User: I want to understand the surface that a three-helix, 69-residue minibinder covers on its target, the SET domain-containing protein from Hyphomicrobiales. What does that surface look like, and which mutations suit it?
Target sequence: MMRPEAQWPPVVNSMKNIPMVSTGEHMMVSKIFDRSNVVYVRNVPGKGRGVFANVPFKVGDLIESAPTWGFDKVAGSLVDKTGLFEYYFVRQGRKHEKAPATGYVVFGFISIVNHSLKPNARIVWADEESGAWASIVAIRDISADEEITHRYTNISAYPLHINFVE
Starting binder sequence: RYITIPGLTEGANRAIRRYVKRLLAGEEASPEEVLELQPDLTPEDRRQLADFIEKYGPEVARRAEEARQ

Predicted starting complex, target first:
Amino acid sequence: MMRPEAQWPPVVNSMKNIPMVSTGEHMMVSKIFDRSNVVYVRNVPGKGRGVFANVPFKVGDLIESAPTWGFDKVAGSLVDKTGLFEYYFVRQGRKHEKAPATGYVVFGFISIVNHSLKPNARIVWADEESGAWASIVAIRDISADEEITHRYTNISAYPLHINFVE
Amino acid sequence: RYITIPGLTEGANRAIRRYVKRLLAGEEASPEEVLELQPDLTPEDRRQLADFIEKYGPEVARRAEEARQ
Repeated sequence: MMRPEAQWPPVVNSMKNIPMVSTGEHMMVSKIFDRSNVVYVRNVPGKGRGVFANVPFKVGDLIESAPTWGFDKVAGSLVDKTGLFEYYFVRQGRKHEKAPATGYVVFGFISIVNHSLKPNARIVWADEESGAWASIVAIRDISADEEITHRYTNISAYPLHINFVE
Repeated sequence: RYITIPGLTEGANRAIRRYVKRLLAGEEASPEEVLELQPDLTPEDRRQLADFIEKYGPEVARRAEEARQ
């Protein structure tokens, strides 16, 4: 009944045993620690793909940090003609005026994370020497196998009191 | 997965999302420009987009400008 593959130790545990921690101590200013296997992707019937927790997260936990590619109006007009429109992000706030990008492609699971009216995570941006980075951070406790979702950033421009569905 | 406005077609919702996103990015988003980016819209989709912009366009533009602050 139980077969050899079923007895293999969960390799996933390798991450915790290598807390990861000690990769170059005081000289690791720009490094982002690997969080492999903490999320997974699966198809959600009728809703496309979603990103799910593979381990519990507590409020405030970093789920992923990912590098981005920012593009200007010229590139954006071309991107907007493709399906990539649905996956790139627009940053809010005038604090980012020195970043002339019209939009950002995020190279991480963040780009697949679904939106929700009641999200359990949020996107945080950082401008680093290597470029803009996007991080996704838990804003509530998230159980293993729970879908990770973030606030639809464009909702702030929609008229007040419009009813939305997901 | 996308938030949608109930009662509107999928095409109209897609067009409205594009309209709003361009305004948030600081771009111009006339109905003509949005339609040019989405040539597959049906006549009903186009009507619903036009009605949305007529009814809500000024409010959306104002809120998008505020969000860029």

Expert: The target offers mixed ground. One helix carries Lys73, Gly76, Ser77 and Asp80, and another carries Phe85, Glu86 and Tyr87. A third, Asn154 to Ala157, runs into a loop with Tyr158 and Pro159. The tail, Asn163 to Val165, lies beside the binder's N-terminal strand-like loop, while the binder's helix 1 crosses the middle. Every structure and outcome we discuss comes from a prediction model; none was measured in a laboratory.

User: Start with P6S and E27W together. Pro6 is in the N-terminal loop and Glu27 in the loop after helix 1. Are they helpful or harmful to the complex?

Expert: Helpful: predicted binding plainly improves, and both carry forward. Pro6 packs on the target's Asn163, Phe164 and Val165; Ser6 keeps only Asn163 but adds hydrogen bonds to it, one of them backbone to backbone. Glu27 touches Lys73 and Thr102. Trp27 still hydrogen-bonds to Thr102 and spreads over Phe71, Asp72, Lys73, Gly76, Tyr88 and Gly103. A broad aromatic ring probably suits that area better than a small acid, though the pair can't be separated.

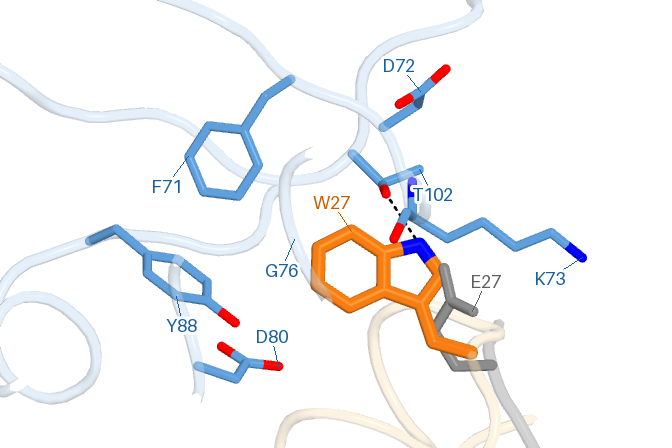
E27W, with the old side chain in gray, the new one in orange and target residues including Phe71, Lys73, Gly76 and Thr102 in blue. In every panel, a dashed line is a polar contact in that particular model; a bond that most other predictions lack is treated as absent in the text.

User: Next, R17A in helix 1 and R63A in helix 3, both on the working design. Keep or toss, binding-wise?

Expert: Either; predicted binding is about the same, so the working design stays as it was. Arg17 has a salt bridge with the target's Glu86, which Ala17 loses while still touching Phe85. Ala63 still packs on Ala157 but no longer reaches Leu160. Meanwhile the binder's Arg1 picks up contacts with Glu86 and Ile112, which may offset the losses.

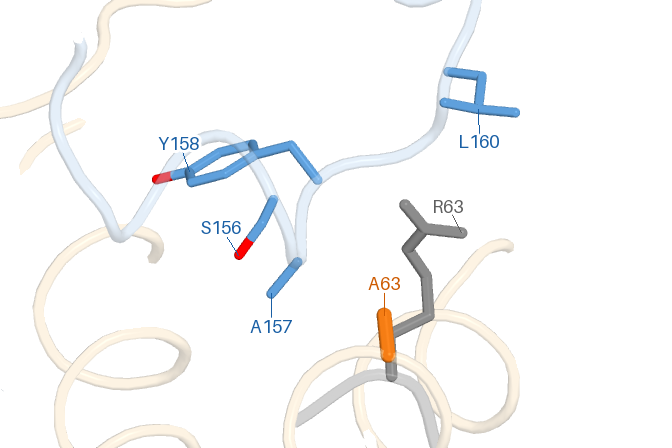
R63A, beside the target's Ser156, Ala157, Tyr158 and Leu160.

User: What about R14A, near the start of helix 1? Does it cost us anything in binding?

Expert: No, it is predicted to gain binding, and Ala14 joins the working design. Arg14 only grazes the target's Glu86, and Ala14 has no lasting contact at all. So little is given up, but the contacts don't explain why the candidate improves.

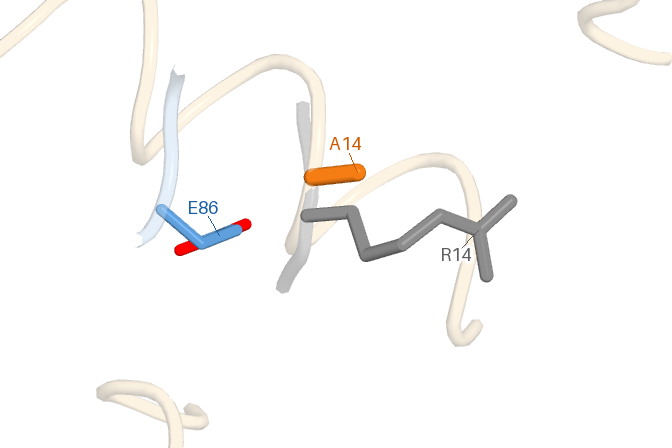
R14A, near the target's Glu86.

User: Now L24A, on helix 1, with W27G in the loop just beyond it. Is it true that this pair would leave binding unaffected?

Expert: No, binding is expected to drop, and the working design is unchanged. Leu24 packs on the target's Asn154 and Ala157, and Ala24 merely brushes Asn154 and Val90. Trp27 gives up everything it holds, from Phe71 to Thr102, because glycine has no side chain to replace it. Which loss matters more can't be read from this candidate alone.

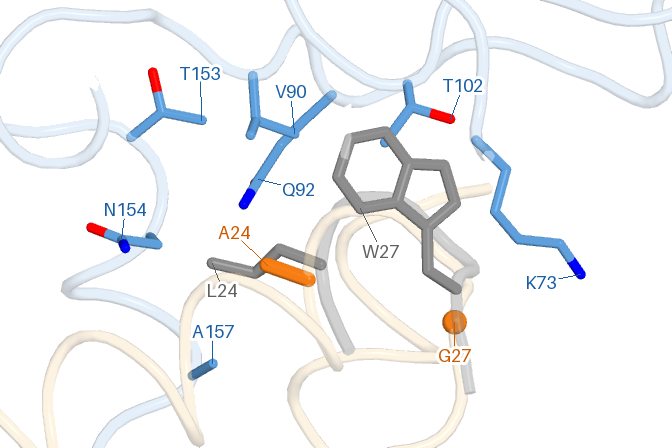
L24A and W27G, with target residues including Lys73, Thr102, Asn154 and Ala157.

User: Try four at once: Y2F in the N-terminal loop, W27Q, and Y56W and E59I on helix 3. What's the likely effect?

Expert: Likely no real change, so none of the four is adopted. Phe2 keeps the target's Glu86 and adds Tyr87. Gln27 holds less surface than Trp27, but packs on Lys73 and Thr102 and its side chain hydrogen-bonds to Lys73's backbone. Trp56 keeps Pro159 and loses Ile162, while Ile59 loses Pro159. Gains and losses may be cancelling, and the set hides each one's share.

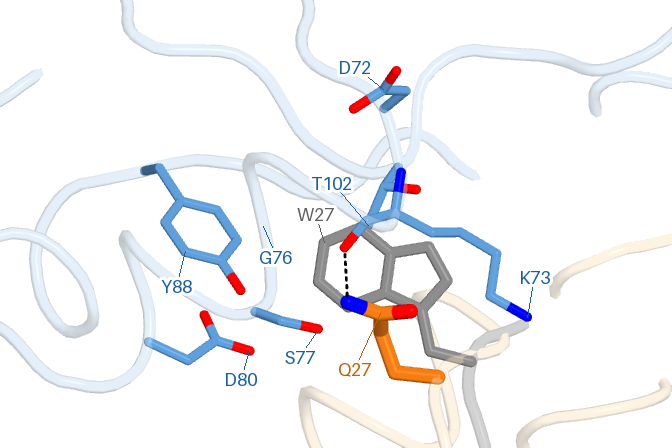
W27Q, with target residues including Lys73, Gly76, Asp80 and Thr102.

User: Evaluate L37E on helix 2 together with A67F near the end of helix 3: better binder, worse binder, or equivalent?

Expert: Worse binder, by a large predicted margin; neither is kept. Leu37 packs on the target's Asp80 and Lys81, and Glu37 has no steady contact, perhaps because an acid is unwelcome near Asp80. Phe67 gains contacts with Val90, Arg91, Gln92 and Thr153 and keeps its backbone bond to Gly93. Elsewhere, though, Trp27 loses Phe71 and Asp72. The blame can't be divided between the two mutations.

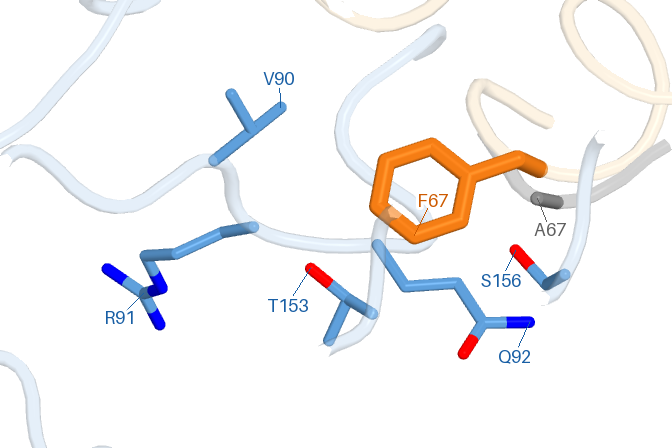
A67F, with target residues Val90, Arg91, Gln92, Thr153 and Ser156.

User: A subtle one: V20L, mid-helix 1. Helpful or harmful?

Expert: Harmful: predicted binding is plainly worse, so Val20 stays. Leu20 packs on the target's Tyr158 just as Val20 does. The changes are next door, where Ile3 loses Asn154, Ile16 loses Tyr158 and Arg17 loses Phe85. The slightly larger side chain may be disturbing its neighbors.

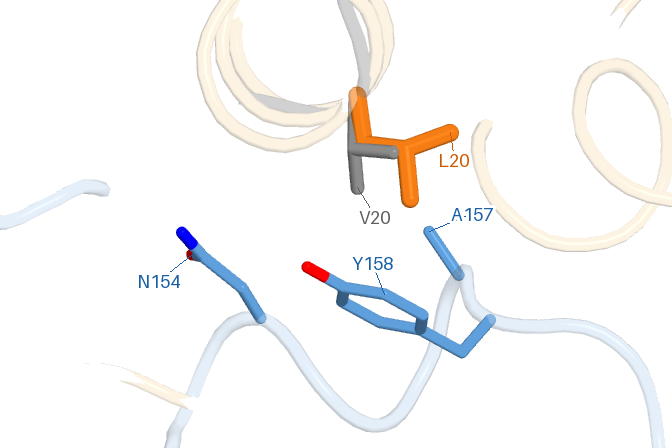
V20L, beside the target's Asn154, Ala157 and Tyr158.

User: Next, I3V in the N-terminal loop, R18K and L24A on helix 1, and Q69K at the C-terminus. Keep or toss?

Expert: Toss; binding is predicted to worsen, and the working design stands. Ile3 sits among the target's Tyr152, Asn154, Ile155, Tyr158 and Phe164; the smaller Val3 keeps only Tyr152 and Phe164, adding His115. Lys18 still hydrogen-bonds to Asp80's backbone but loses the bond to Thr82's. Ala24 has only glancing contacts, and residue 69 touches little either way. Thinner greasy contact at position 3 may contribute, but four mutations moved together.

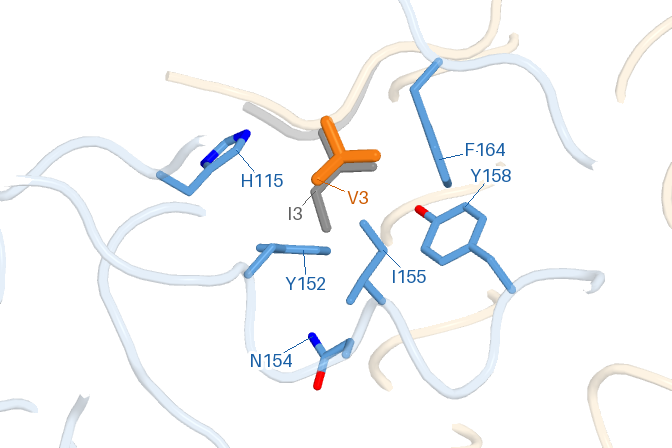
I3V, with target residues including His115, Tyr152, Ile155 and Phe164.

User: Another set: Y2R, I16V, R22V and L24M, the last three on helix 1. Does it cost us anything?

Expert: Yes, some binding is predicted to be lost, and all four are dropped. Arg2 forms a salt bridge with the target's Glu86, Val16 still packs on Tyr158, and Met24 adds Thr153 to Leu24's contacts. Against that, Val22 can't make the salt bridge that Arg22 has with Asp80. Losing that charge pair is a plausible reason, not an isolated one.

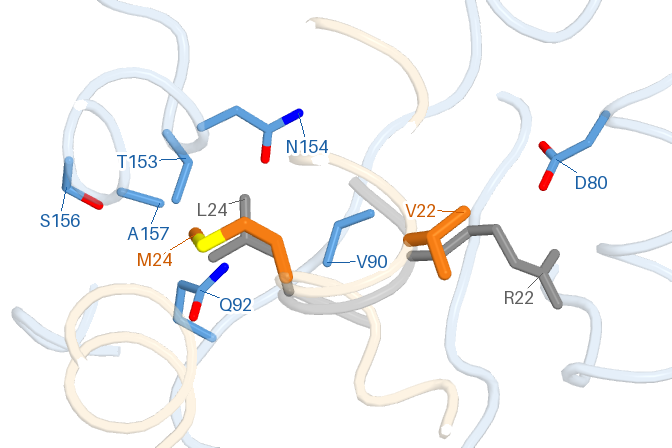
R22V and L24M, with target residues including Asp80, Thr153, Asn154 and Ala157.

User: Take position 16 alone, then: I16L. Would it leave binding unaffected?

Expert: No, binding is expected to drop, so Ile16 remains. The contacts don't say why: both residues pack on the target's Tyr158, and the binder's Phe52 even gains Ile162. Leucine matches isoleucine in size but branches differently, so shape may matter here.

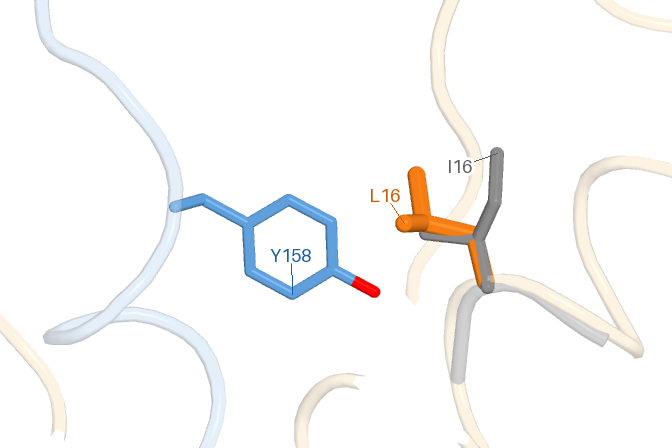
I16L, facing the target's Tyr158.

User: And R22L with three helix 3 mutations, E59V, A64Y and A67L? What's the likely effect?

Expert: Likely a large loss in binding, so none is adopted. The model gives no trustworthy placement for this candidate, so there are no new contacts to read. In the working design, Arg22 pairs with the target's Asp80, Glu59 packs on Pro159, and Ala64 and Ala67 lie close with light contacts. Leu22 cannot form a salt bridge, and Tyr64 and Leu67 add bulk in close quarters; any of these could contribute.

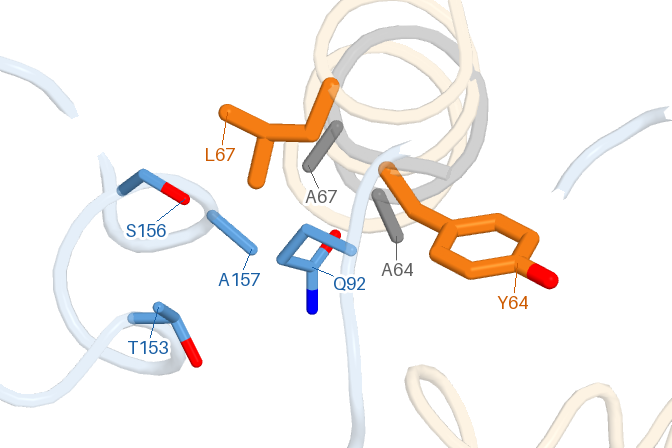
A64Y and A67L laid onto the earlier design's pose, near the target's Gln92, Thr153, Ser156 and Ala157.

User: Evaluate T4M in the N-terminal loop: better, worse or equivalent?

Expert: Worse binder, again by a large predicted margin, and Thr4 stays. Thr4 packs on the target's Val165 and shares a backbone-to-backbone hydrogen bond with it. With Met4 the model settles on no reliable pose, so what replaces those contacts is unknown. The longer side chain may not fit beside the target's tail.

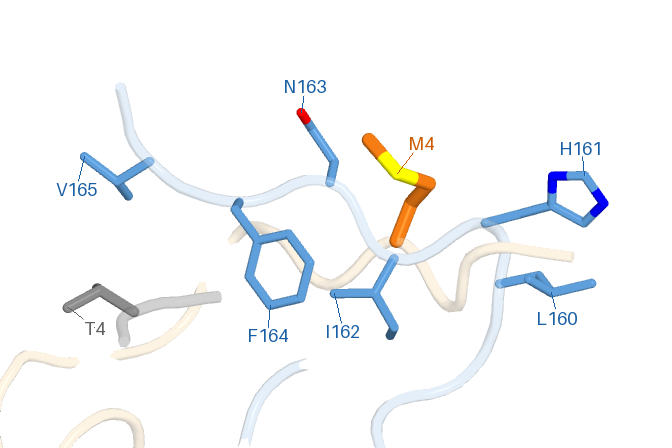
T4M laid onto the earlier design's pose, with target residues including Ile162, Asn163, Phe164 and Val165.

User: Let's isolate L24A. Helpful or harmful?

Expert: Neither; it is predicted to be roughly neutral, and Leu24 is kept. Ala24 still packs on the target's Asn154 but loses Ala157, and Ile3 loses Asn154. Evidently that greasy contact is expendable. This also casts light on the earlier pair with W27G: most of that drop probably came from losing the tryptophan.

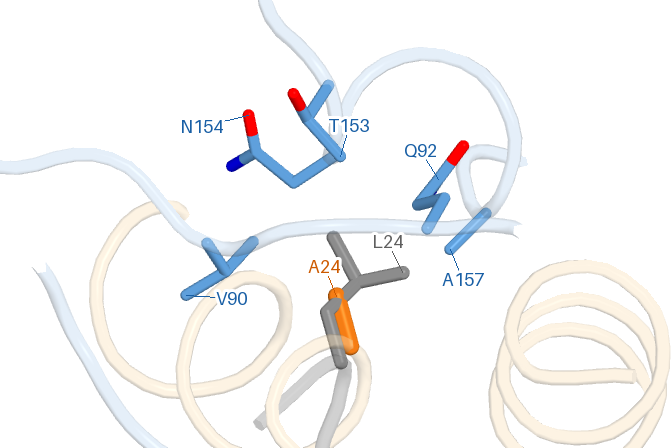
L24A, with target residues including Val90, Asn154 and Ala157.

User: A25F is next door on helix 1. Keep or toss?

Expert: Toss; predicted binding falls by a large margin. Ala25 packs on the target's Val90 alone. Phe25 touches Tyr88, Val90, Ala101, Thr102 and Gly103, yet Trp27 loses its hydrogen bond to Thr102. More contact is not better here, perhaps because a bulky ring crowds a place that suits a small residue.

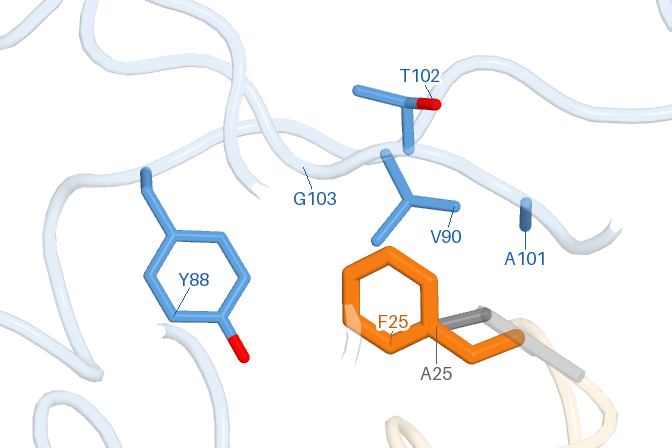
A25F, among the target's Tyr88, Val90, Ala101, Thr102 and Gly103.

User: Now R1Q, at the very N-terminus. Does it cost us anything?

Expert: No, it is predicted to gain binding, and Gln1 enters the working design. Arg1 has a backbone hydrogen bond to the target's Asn114. Gln1 keeps that, packs on Lys47 and Asn114, and adds backbone bonds to Lys47 and Tyr152 plus a side-chain bond to His115's backbone. A neutral side chain likely sits more easily beside positively charged Lys47 than arginine does.

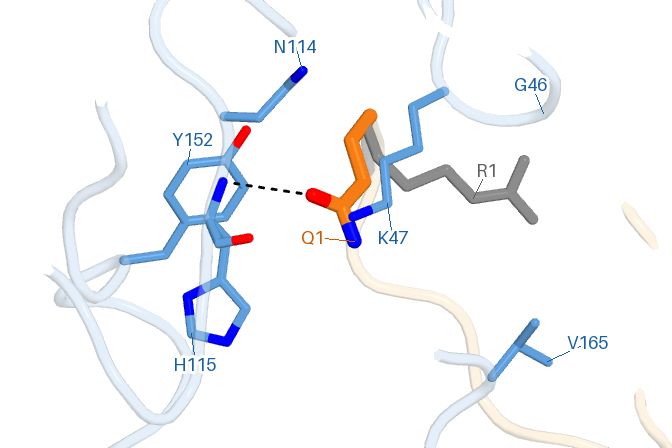
R1Q, with target residues including Lys47, Asn114, His115 and Tyr152.

User: Four more: R18E and R22L on helix 1, E59G and R68Q on helix 3. Would binding be unaffected?

Expert: No, binding is expected to drop sharply, and all four are rejected. Once more there is no dependable pose to compare. Arg18 hydrogen-bonds to the backbones of the target's Asp80 and Thr82 and packs on Phe85, and Arg22 pairs with Asp80. Replacing both removes two positive charges near an acid, and Glu18 adds a negative one, which is a likely problem. Glu59's contacts with Pro159 and Leu160 and Arg68's backbone bond to Gln92 are also put at risk.

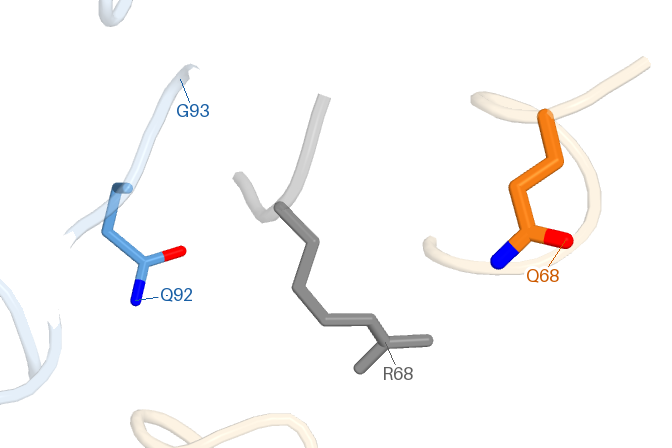
R68Q laid onto the earlier design's pose, near the target's Gln92 and Gly93.

User: And Y2H, R18L and L23A with E54R on helix 3? What's the likely effect?

Expert: Likely a plain gain in binding, and all four carry forward. His2 keeps the target's Glu86 and adds Tyr87. Leu18 gives up Arg18's hydrogen bonds but packs on Asp80 and Phe85, where a greasy side chain plausibly suits the aromatic ring. Positions 23 and 54 have no steady target contact before or after. Nearby, Leu37 gains Ser77, and Gln38 gains Phe85 and a side-chain bond to Asp80's backbone. The credit belongs to the group.

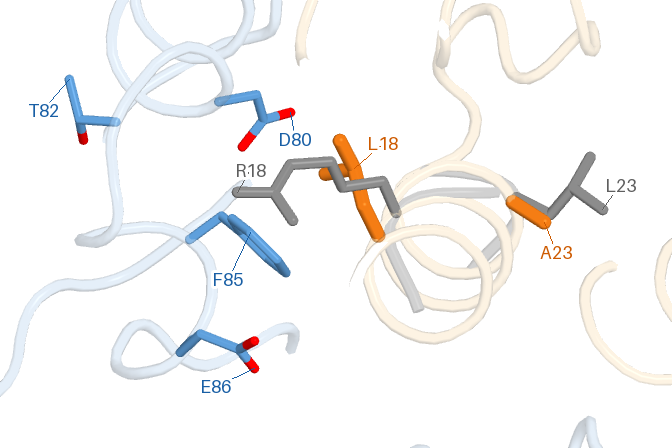
R18L and L23A, with target residues Asp80, Thr82, Phe85 and Glu86.

User: Where does that leave the working design?

Expert: This last candidate is the best overall, predicted to bind far better than the start. It carries R1Q, Y2H, P6S, R14A, R18L, L23A, E27W and E54R.
Final binder sequence: QHITISGLTEGANAAIRLYVKRALAGWEASPEEVLELQPDLTPEDRRQLADFIRKYGPEVARRAEEARQ

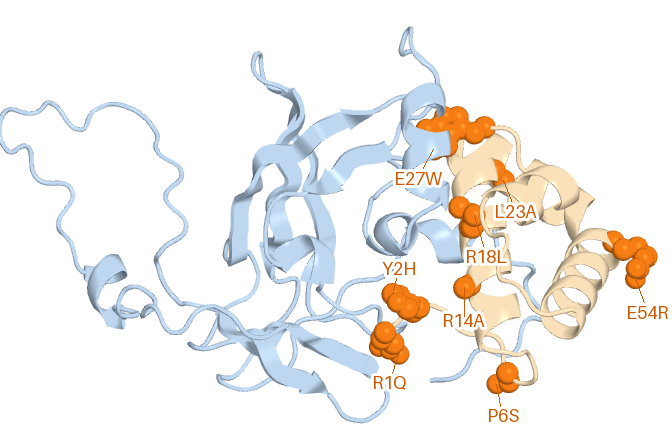
The whole final complex, with the target in pale blue, the binder in pale orange and the side chains that differ from the start as orange spheres.

User: So what does this target want from a binder?

Expert: The predictions favor an N-terminal stretch that lies along the target's tail. Thr4 pairs with Val165, Ser6 with Asn163, and Ile3 and Ile5 fill the greasy ground around Tyr158 and Phe164. Position 1 does better neutral than positive beside Lys47.

On helix 1, keep Ile16 and Val20 against Tyr158, since even a change to leucine is predicted to hurt at either position. Keep position 25 small. Arg22 looks valuable opposite Asp80: every set that replaced it fared worse, though never on its own. At 18, leucine came with a gain and lysine or glutamate with losses, always in company.

A broad aromatic at 27 suits the surface around Phe71, Lys73 and Gly76. Glycine there looks costly, while glutamine was tolerated within a neutral set. Leu37 near Asp80 and Tyr56 against Pro159 complete the contact.

Some places are forgiving: Leu24 can shrink to alanine, and Arg17 and Arg63 can be trimmed together, with little predicted change. Avoid bulk at 25, and be wary of it at 67 and of acids facing Asp80, where the evidence comes only from grouped mutations. Above all, don't equate more contacts with better binding; A25F argues against that.